# Designing a minibinder against an NTF2-related export protein

The target was an NTF2-related export protein from seed plants.

Target sequence: MAWPGGGGEGNHFNTEMERCDVQEQVEVVGKAFVDHYYNLFDNDRSSLASLYQPTSMLTFEGQKIVGAVDISCKLNNLPFGNCKHMISTIDSQPSAYGGGIVVFVSGSLQLPGEEHHLRFSQMFHLIPTQDGCFFVQNDFFRLNYG

Starting minibinder: SNWTIKEVMRMPMASLSTEDLKTARKIVADHEKSLAAAIAAGTMTGKETNQATFFLLQLKEMRRRLEAYLARRAQ

Here is the predicted structure of the unmutated complex.
Amino acid sequence: MAWPGGGGEGNHFNTEMERCDVQEQVEVVGKAFVDHYYNLFDNDRSSLASLYQPTSMLTFEGQKIVGAVDISCKLNNLPFGNCKHMISTIDSQPSAYGGGIVVFVSGSLQLPGEEHHLRFSQMFHLIPTQDGCFFVQNDFFRLNYG
Amino acid sequence: SNWTIKEVMRMPMASLSTEDLKTARKIVADHEKSLAAAIAAGTMTGKETNQATFFLLQLKEMRRRLEAYLARRAQ
Repeated sequence: MAWPGGGGEGNHFNTEMERCDVQEQVEVVGKAFVDHYYNLFDNDRSSLASLYQPTSMLTFEGQKIVGAVDISCKLNNLPFGNCKHMISTIDSQPSAYGGGIVVFVSGSLQLPGEEHHLRFSQMFHLIPTQDGCFFVQNDFFRLNYG
Repeated sequence: SNWTIKEVMRMPMASLSTEDLKTARKIVADHEKSLAAAIAAGTMTGKETNQATFFLLQLKEMRRRLEAYLARRAQ
């Protein structure tokens, strides 16, 4: 089963119609990705490795980690336990003509045994694969204090 | 109209007639049911299941958006 990738080429009118089509598609993909990512994170964290590739980079609170193996190790060793992500906002943009998607997420993170939720922001840059899926090329995570 | 699922997933909903929105909704809903059944059948690899689950979530979101457009036009 193949997933549609990105936009196309054409004259000015075709570009405008393709841009509208691309933005709706980007919003659908972005929302579905966020639902998928945080369900895996909260309920099956070891499966997150399949969303990254050897070129992927995670910056977690300033610490830079490269590659799916090391990223998976970092995420599975976080002291979050059985946490729950509660998403407040999702913003999605196409990042390149015909391809990538940038997704910016804000929300709160509930840790086991903690009454107060932590605020967080996270950004994903999704790149289409040849099989019509997406992988995370860039991932930025910040706890927001305040 | 005989739209493929690929075509429907790319459509700018604002430009569709009410009849076309209903057609798109049926196409998406039918594919959603078929894909959910295929996942439940358990014949896919772990990678295929993850990819199928991601697409299923896209179908669910598209159906929700189509339903919202149709509901607003009924106002």

All structures and binding changes described here were predicted computationally, and none was measured in the lab.

## Mutant 1: F55L

F55 lay in helix 3 of the starting binder, which had no reliable docking position and hence no assignable contacts. With leucine there, predicted binding was essentially unchanged. L55 found no consistent partner on the target, and the starting design remained the running best.

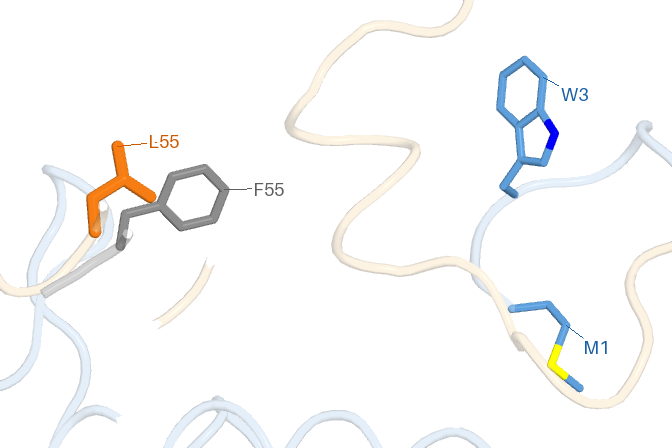
F55L near target M1 and W3, with the old side chain gray, the new one orange and target residues blue. Throughout, dashed lines are the polar contacts of just the one model drawn; the text follows the consensus of the predictions, so the two can differ.

## Mutant 2: L35Y

Tyrosine replaced L35 in binder helix 2, also without defined contacts. Predicted binding was reduced. The binder still had no settled placement, so the cost cannot be traced to the interface.

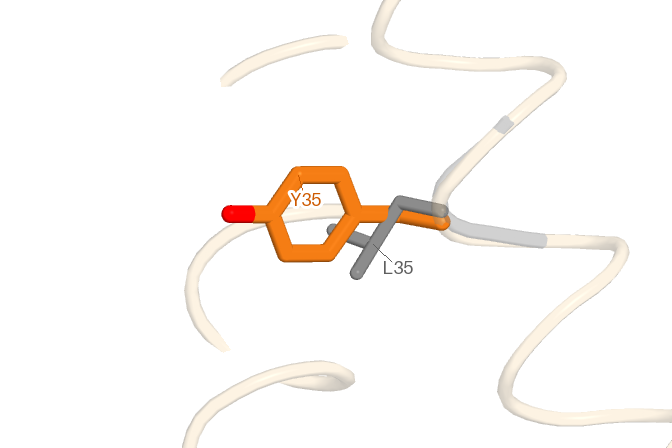
L35Y, with the old binder overlaid on the new pose and no target residue close enough to draw.

## Mutant 3: N50S

This substitution shortened a polar side chain in binder helix 3 that had no established partner. It reduced predicted binding. Docking stayed uncertain, though serine's low helix propensity may have contributed.

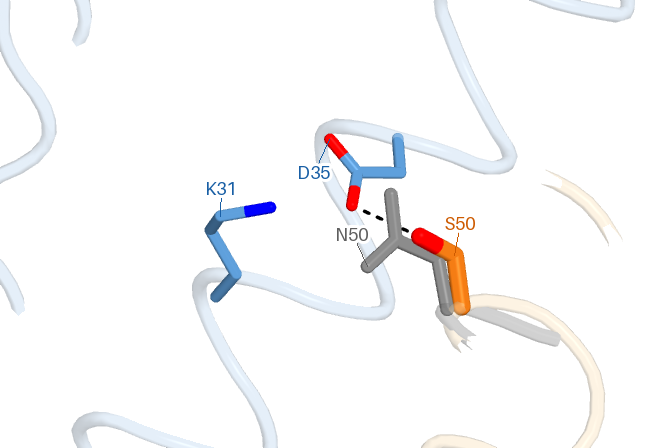
N50S near target K31 and D35, with the old binder overlaid on the new pose.

## Mutant 4: A37E and F55L

A37E in binder helix 2 accompanied F55L, neither original residue having known contacts. Together they reduced predicted binding, and no dependable pose emerged. Since F55L alone had been neutral, the added glutamate was the likelier cause.

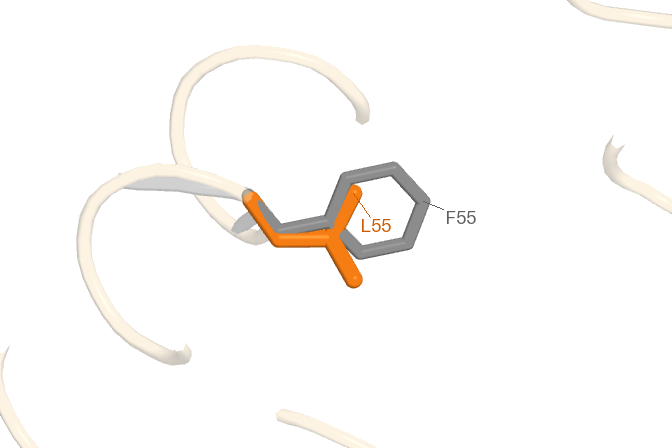
F55L, with the old binder overlaid on the new pose and no target residue in range.

## Mutant 5: K47E

K47E reversed a charge in binder helix 3, where no target partner could be assigned. Predicted binding was reduced. The complex remained too ill-defined to suggest why.

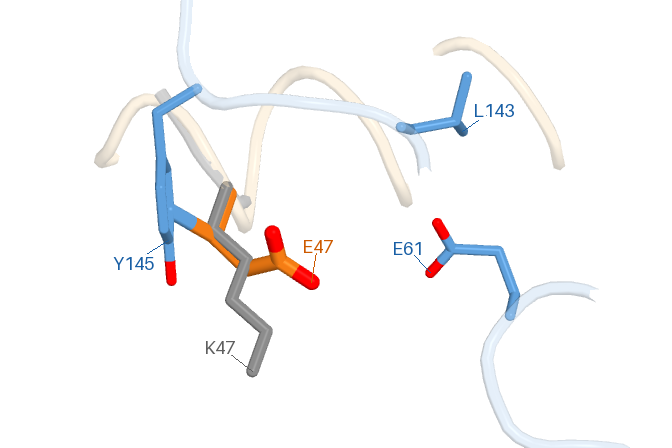
K47E near target E61, L143 and Y145, with the old binder overlaid on the new pose.

## Mutant 6: W3M and M44L

These substitutions exchanged hydrophobic side chains at two binder loop positions, both without defined contacts. Predicted binding was greatly improved, and the mutant became the running best.

The binder now docked in a defined way, yet neither M3 nor L44 consistently touched the target. The benefit was presumably indirect, perhaps through the arrangement of the helices, and cannot be credited to either substitution alone.

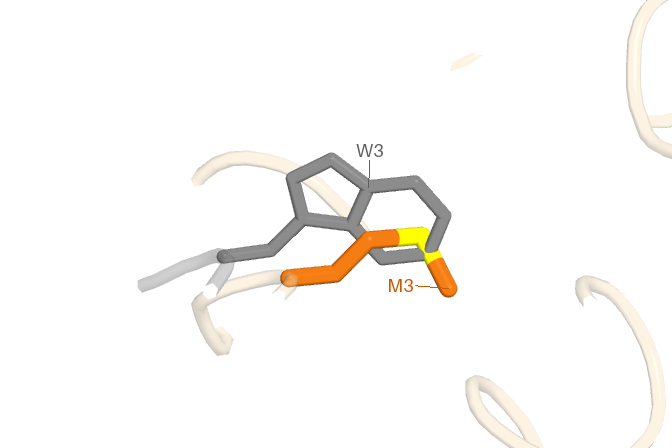
W3M, with no target residue close enough to draw.

## Mutant 7: N50Q and F55V

In binder helix 3, N50 grazed target H36 and S50, while F55 had no regular partner. Changing them to glutamine and valine sharply reduced predicted binding. The docking became unreliable. Beta-branched valine may have strained the helix, but the two effects could not be separated.

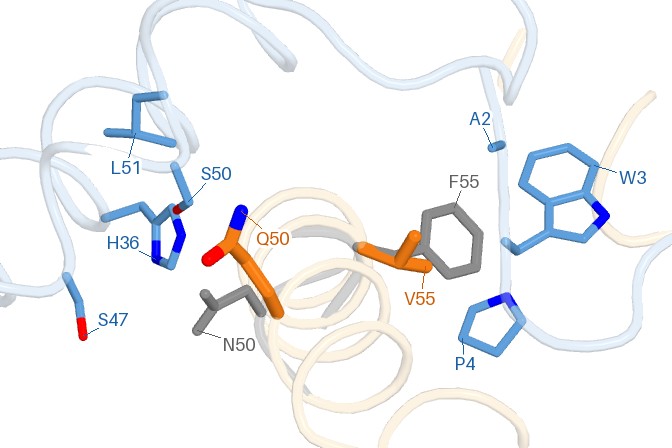
N50Q and F55V overlaid on the earlier pose, with target residues including W3, H36 and S50.

## Mutant 8: Y69K

Lysine replaced Y69, late in binder helix 3, which at this stage made no persistent target contact. Predicted binding was strongly reduced. K69 made none either, leaving the loss unexplained by direct interactions.

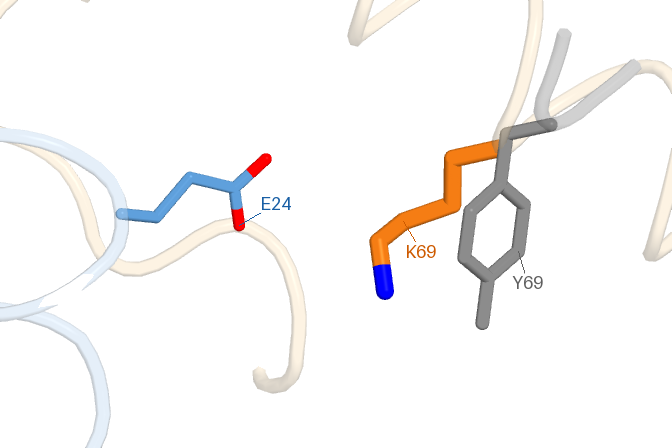
Y69K beside target E24.

## Mutant 9: Q58A

Q58, in binder helix 3, packed against V28 and A32 on a target helix. Trimming it to alanine improved predicted binding, and Q58A joined W3M and M44L in the running best.

A58 only brushed those two residues, but the binder shifted and gained packing elsewhere: F54 against target V29, F55 against G132 and M62 against V28. The long, polar glutamine had probably been propping the helix away from a nonpolar patch, which alanine let its neighbours reach.

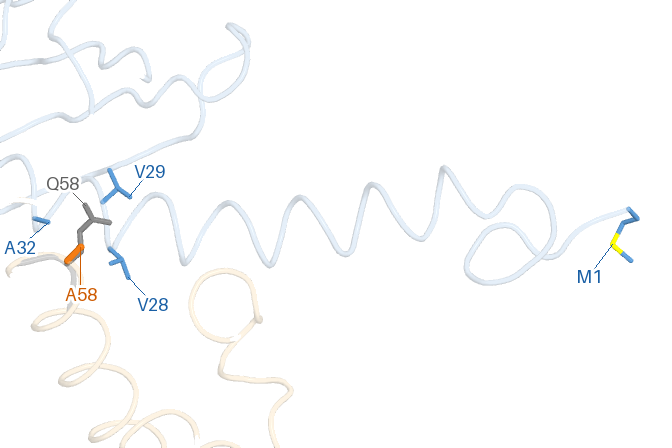
Q58A with target M1, V28, V29 and A32.

## Mutant 10: R10Q

R10, in binder helix 1, lightly touched target D21 and Q25. With glutamine in its place, predicted binding was heavily reduced. The binder no longer held a clear position. Despite the slight contact, the arginine's positive charge may have helped orient it toward D21 and the acidic residues nearby.

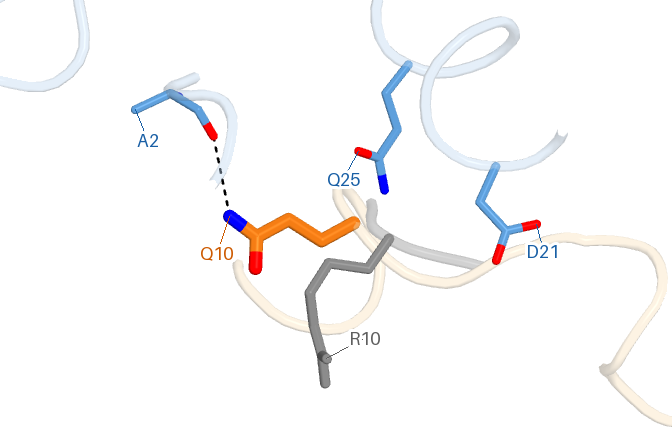
R10Q with target A2, D21 and Q25.

## Mutant 11: R10Q and S17R

Here R10Q, at the position facing target D21 and Q25, was paired with an arginine at S17, a binder loop residue without lasting contacts. Predicted binding was greatly reduced.

Q10 grazed only Q25, and R17 engaged nothing consistently. The backbone hydrogen bond from binder M9 to target Q25 disappeared, as did the packing of F54 on target V29 and M62 on V28. A positive charge in the loop apparently could not stand in for R10.

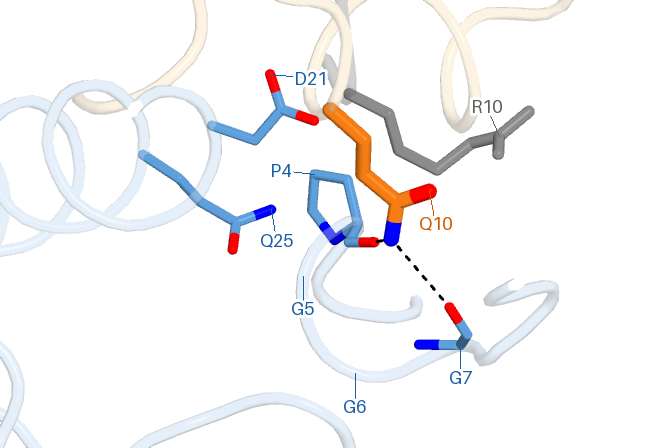
R10Q with target P4, G5, G6, G7, D21 and Q25.

## Mutant 12: M9F and R10Q

Both substitutions lay in binder helix 1, where the M9 backbone hydrogen-bonded to target Q25 and R10 skimmed D21 and Q25. The pair reduced predicted binding by a wide margin.

The binder moved, leaving F9 in faint contact with target Q25 and V28, and Q10 with Q25. Helix 3 lost the packing of F54 on target V29, the salt bridge from R65 to E27 and the hydrogen bond from Y69 to E24. R10Q was already costly alone, so phenylalanine's share was unclear.

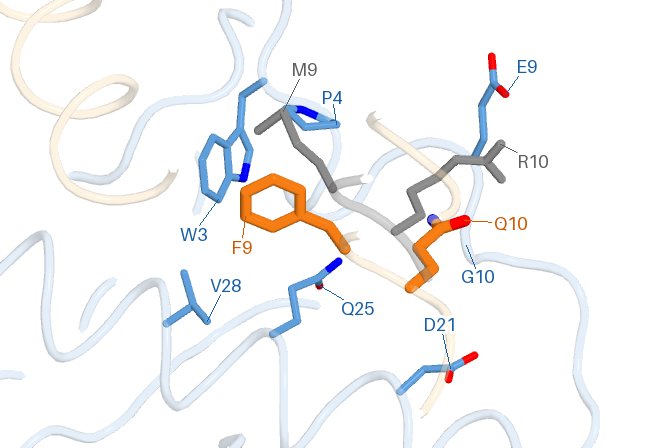
M9F and R10Q with target residues including D21, Q25 and V28.

## Mutant 13: R10Y and A58E

Binder R10 lay lightly against target D21 and Q25, and A58 against V28 and A32. Introducing tyrosine and glutamate greatly reduced predicted binding and left the docking uncertain. Either could have been responsible: tyrosine removed the positive charge, as glutamine had, while glutamate put a long, charged side chain against a nonpolar patch.

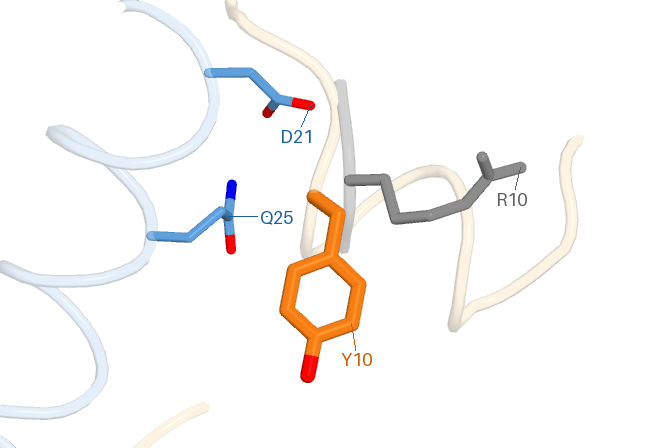
R10Y overlaid on the earlier pose, with target D21 and Q25.

## Mutant 14: E61D and R65E

In binder helix 3, E61 packed on target V28 and K31, while R65 formed salt bridges with E24 and E27 and also lay against V28. Predicted binding was severely reduced by the two substitutions.

No trustworthy pose survived. E65 would probably repel the glutamates that arginine had paired with, and the shorter D61 might fall short of its packing partners, although neither was tested alone.

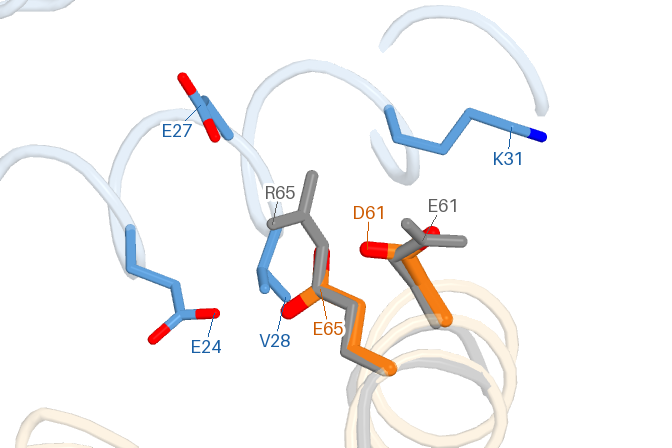
E61D and R65E overlaid on the earlier pose, with target E24, E27, V28 and K31.

## Mutant 15: R64D

Aspartate replaced R64, a binder helix 3 residue with no stable target contact. This strongly reduced predicted binding. D64 had no partner either, so contacts offered no explanation. Aspartate's poor fit in helices, or added negative charge near an acidic surface, may have mattered.

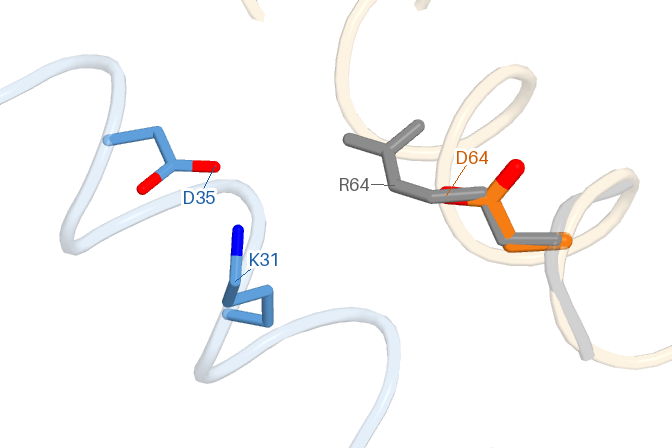
R64D near target K31 and D35.

## Mutant 16: M9A and F54W

Binder M9 made its backbone hydrogen bond to target Q25, and F54 nestled among V29, A32 and F33 of the target helix and C133 and F134 of a strand. With alanine and tryptophan there, predicted binding was greatly reduced.

The binder lost its defined placement. Tryptophan may have been too large for the hydrophobic pocket, but removing the methionine side chain could also have unsettled helix 1.

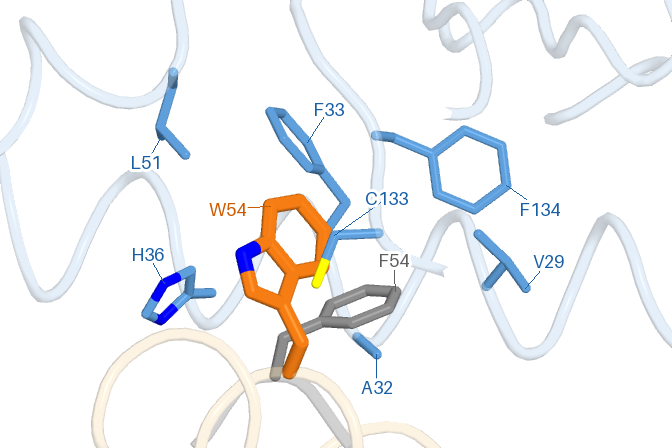
F54W overlaid on the earlier pose, with target V29, A32, F33, H36, L51, C133 and F134.

## Mutant 17: A29S

A29, in binder helix 2, had no sustained contact with the target. Serine left predicted binding practically unchanged. It likewise stayed clear of the interface, which probably explains the tolerance, and it was not carried forward.

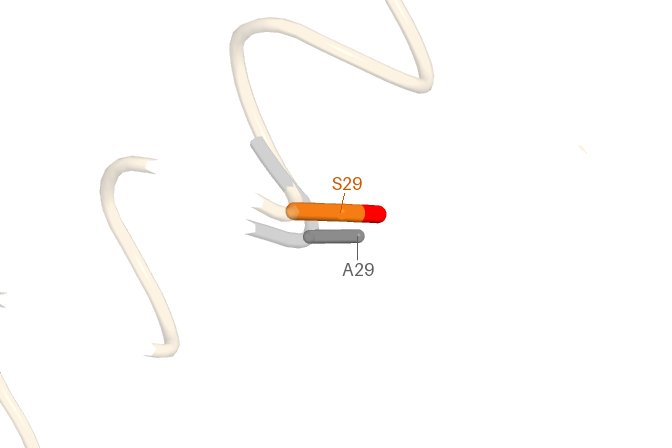
A29S, with no target residue close enough to draw.

## What the predictions favor for this target

The best design was mutant 9, carrying W3M, M44L and Q58A. Its interface was confidently modelled, and its predicted binding was greatly improved over the start.

Final minibinder: SNMTIKEVMRMPMASLSTEDLKTARKIVADHEKSLAAAIAAGTLTGKETNQATFFLLALKEMRRRLEAYLARRAQ

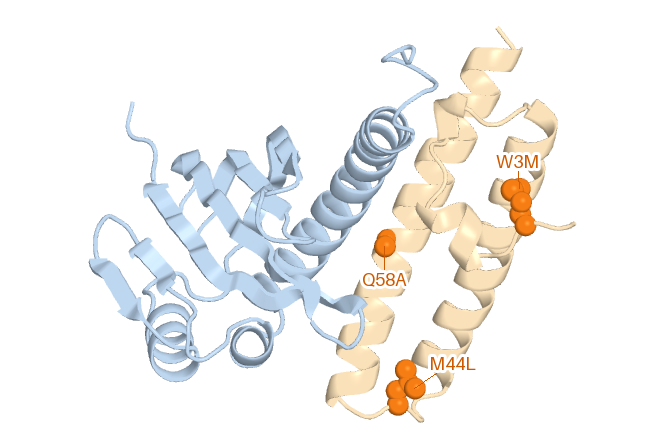
The final complex, with the target pale blue, the binder pale orange and side chains that differ from the start as orange spheres.

The predictions favor a binder that lays helix 3 along the target helix bearing V28 and A32. At the centre, binder F54 filled the hydrophobic pocket formed by target V29, A32, F33, C133 and F134. Nonpolar neighbours supported it, with F55 on target G132, L57 on A32, D35 and H36, and M62 on V28. A small residue at binder position 58 appeared to let this face close.

The edges favor polar and charged partners. At one end, binder Q51 hydrogen-bonded to the backbone of target D131, and T53 packed on H36. At the other, binder E61 lay against target V28 and K31, R65 paired with E24 and E27, and Y69 hydrogen-bonded to E24. The binder's M9 backbone held target Q25, while P12 and M13 covered D21 and E24.

The predictions favor keeping R10, R64 and Y69, each costly to replace despite little or no contact when tested, along with the M3 and L44 pair. They argue against acidic residues at binder position 64 and, on the weaker evidence of double mutants, against acids at 58 or 65 and a larger ring at 54.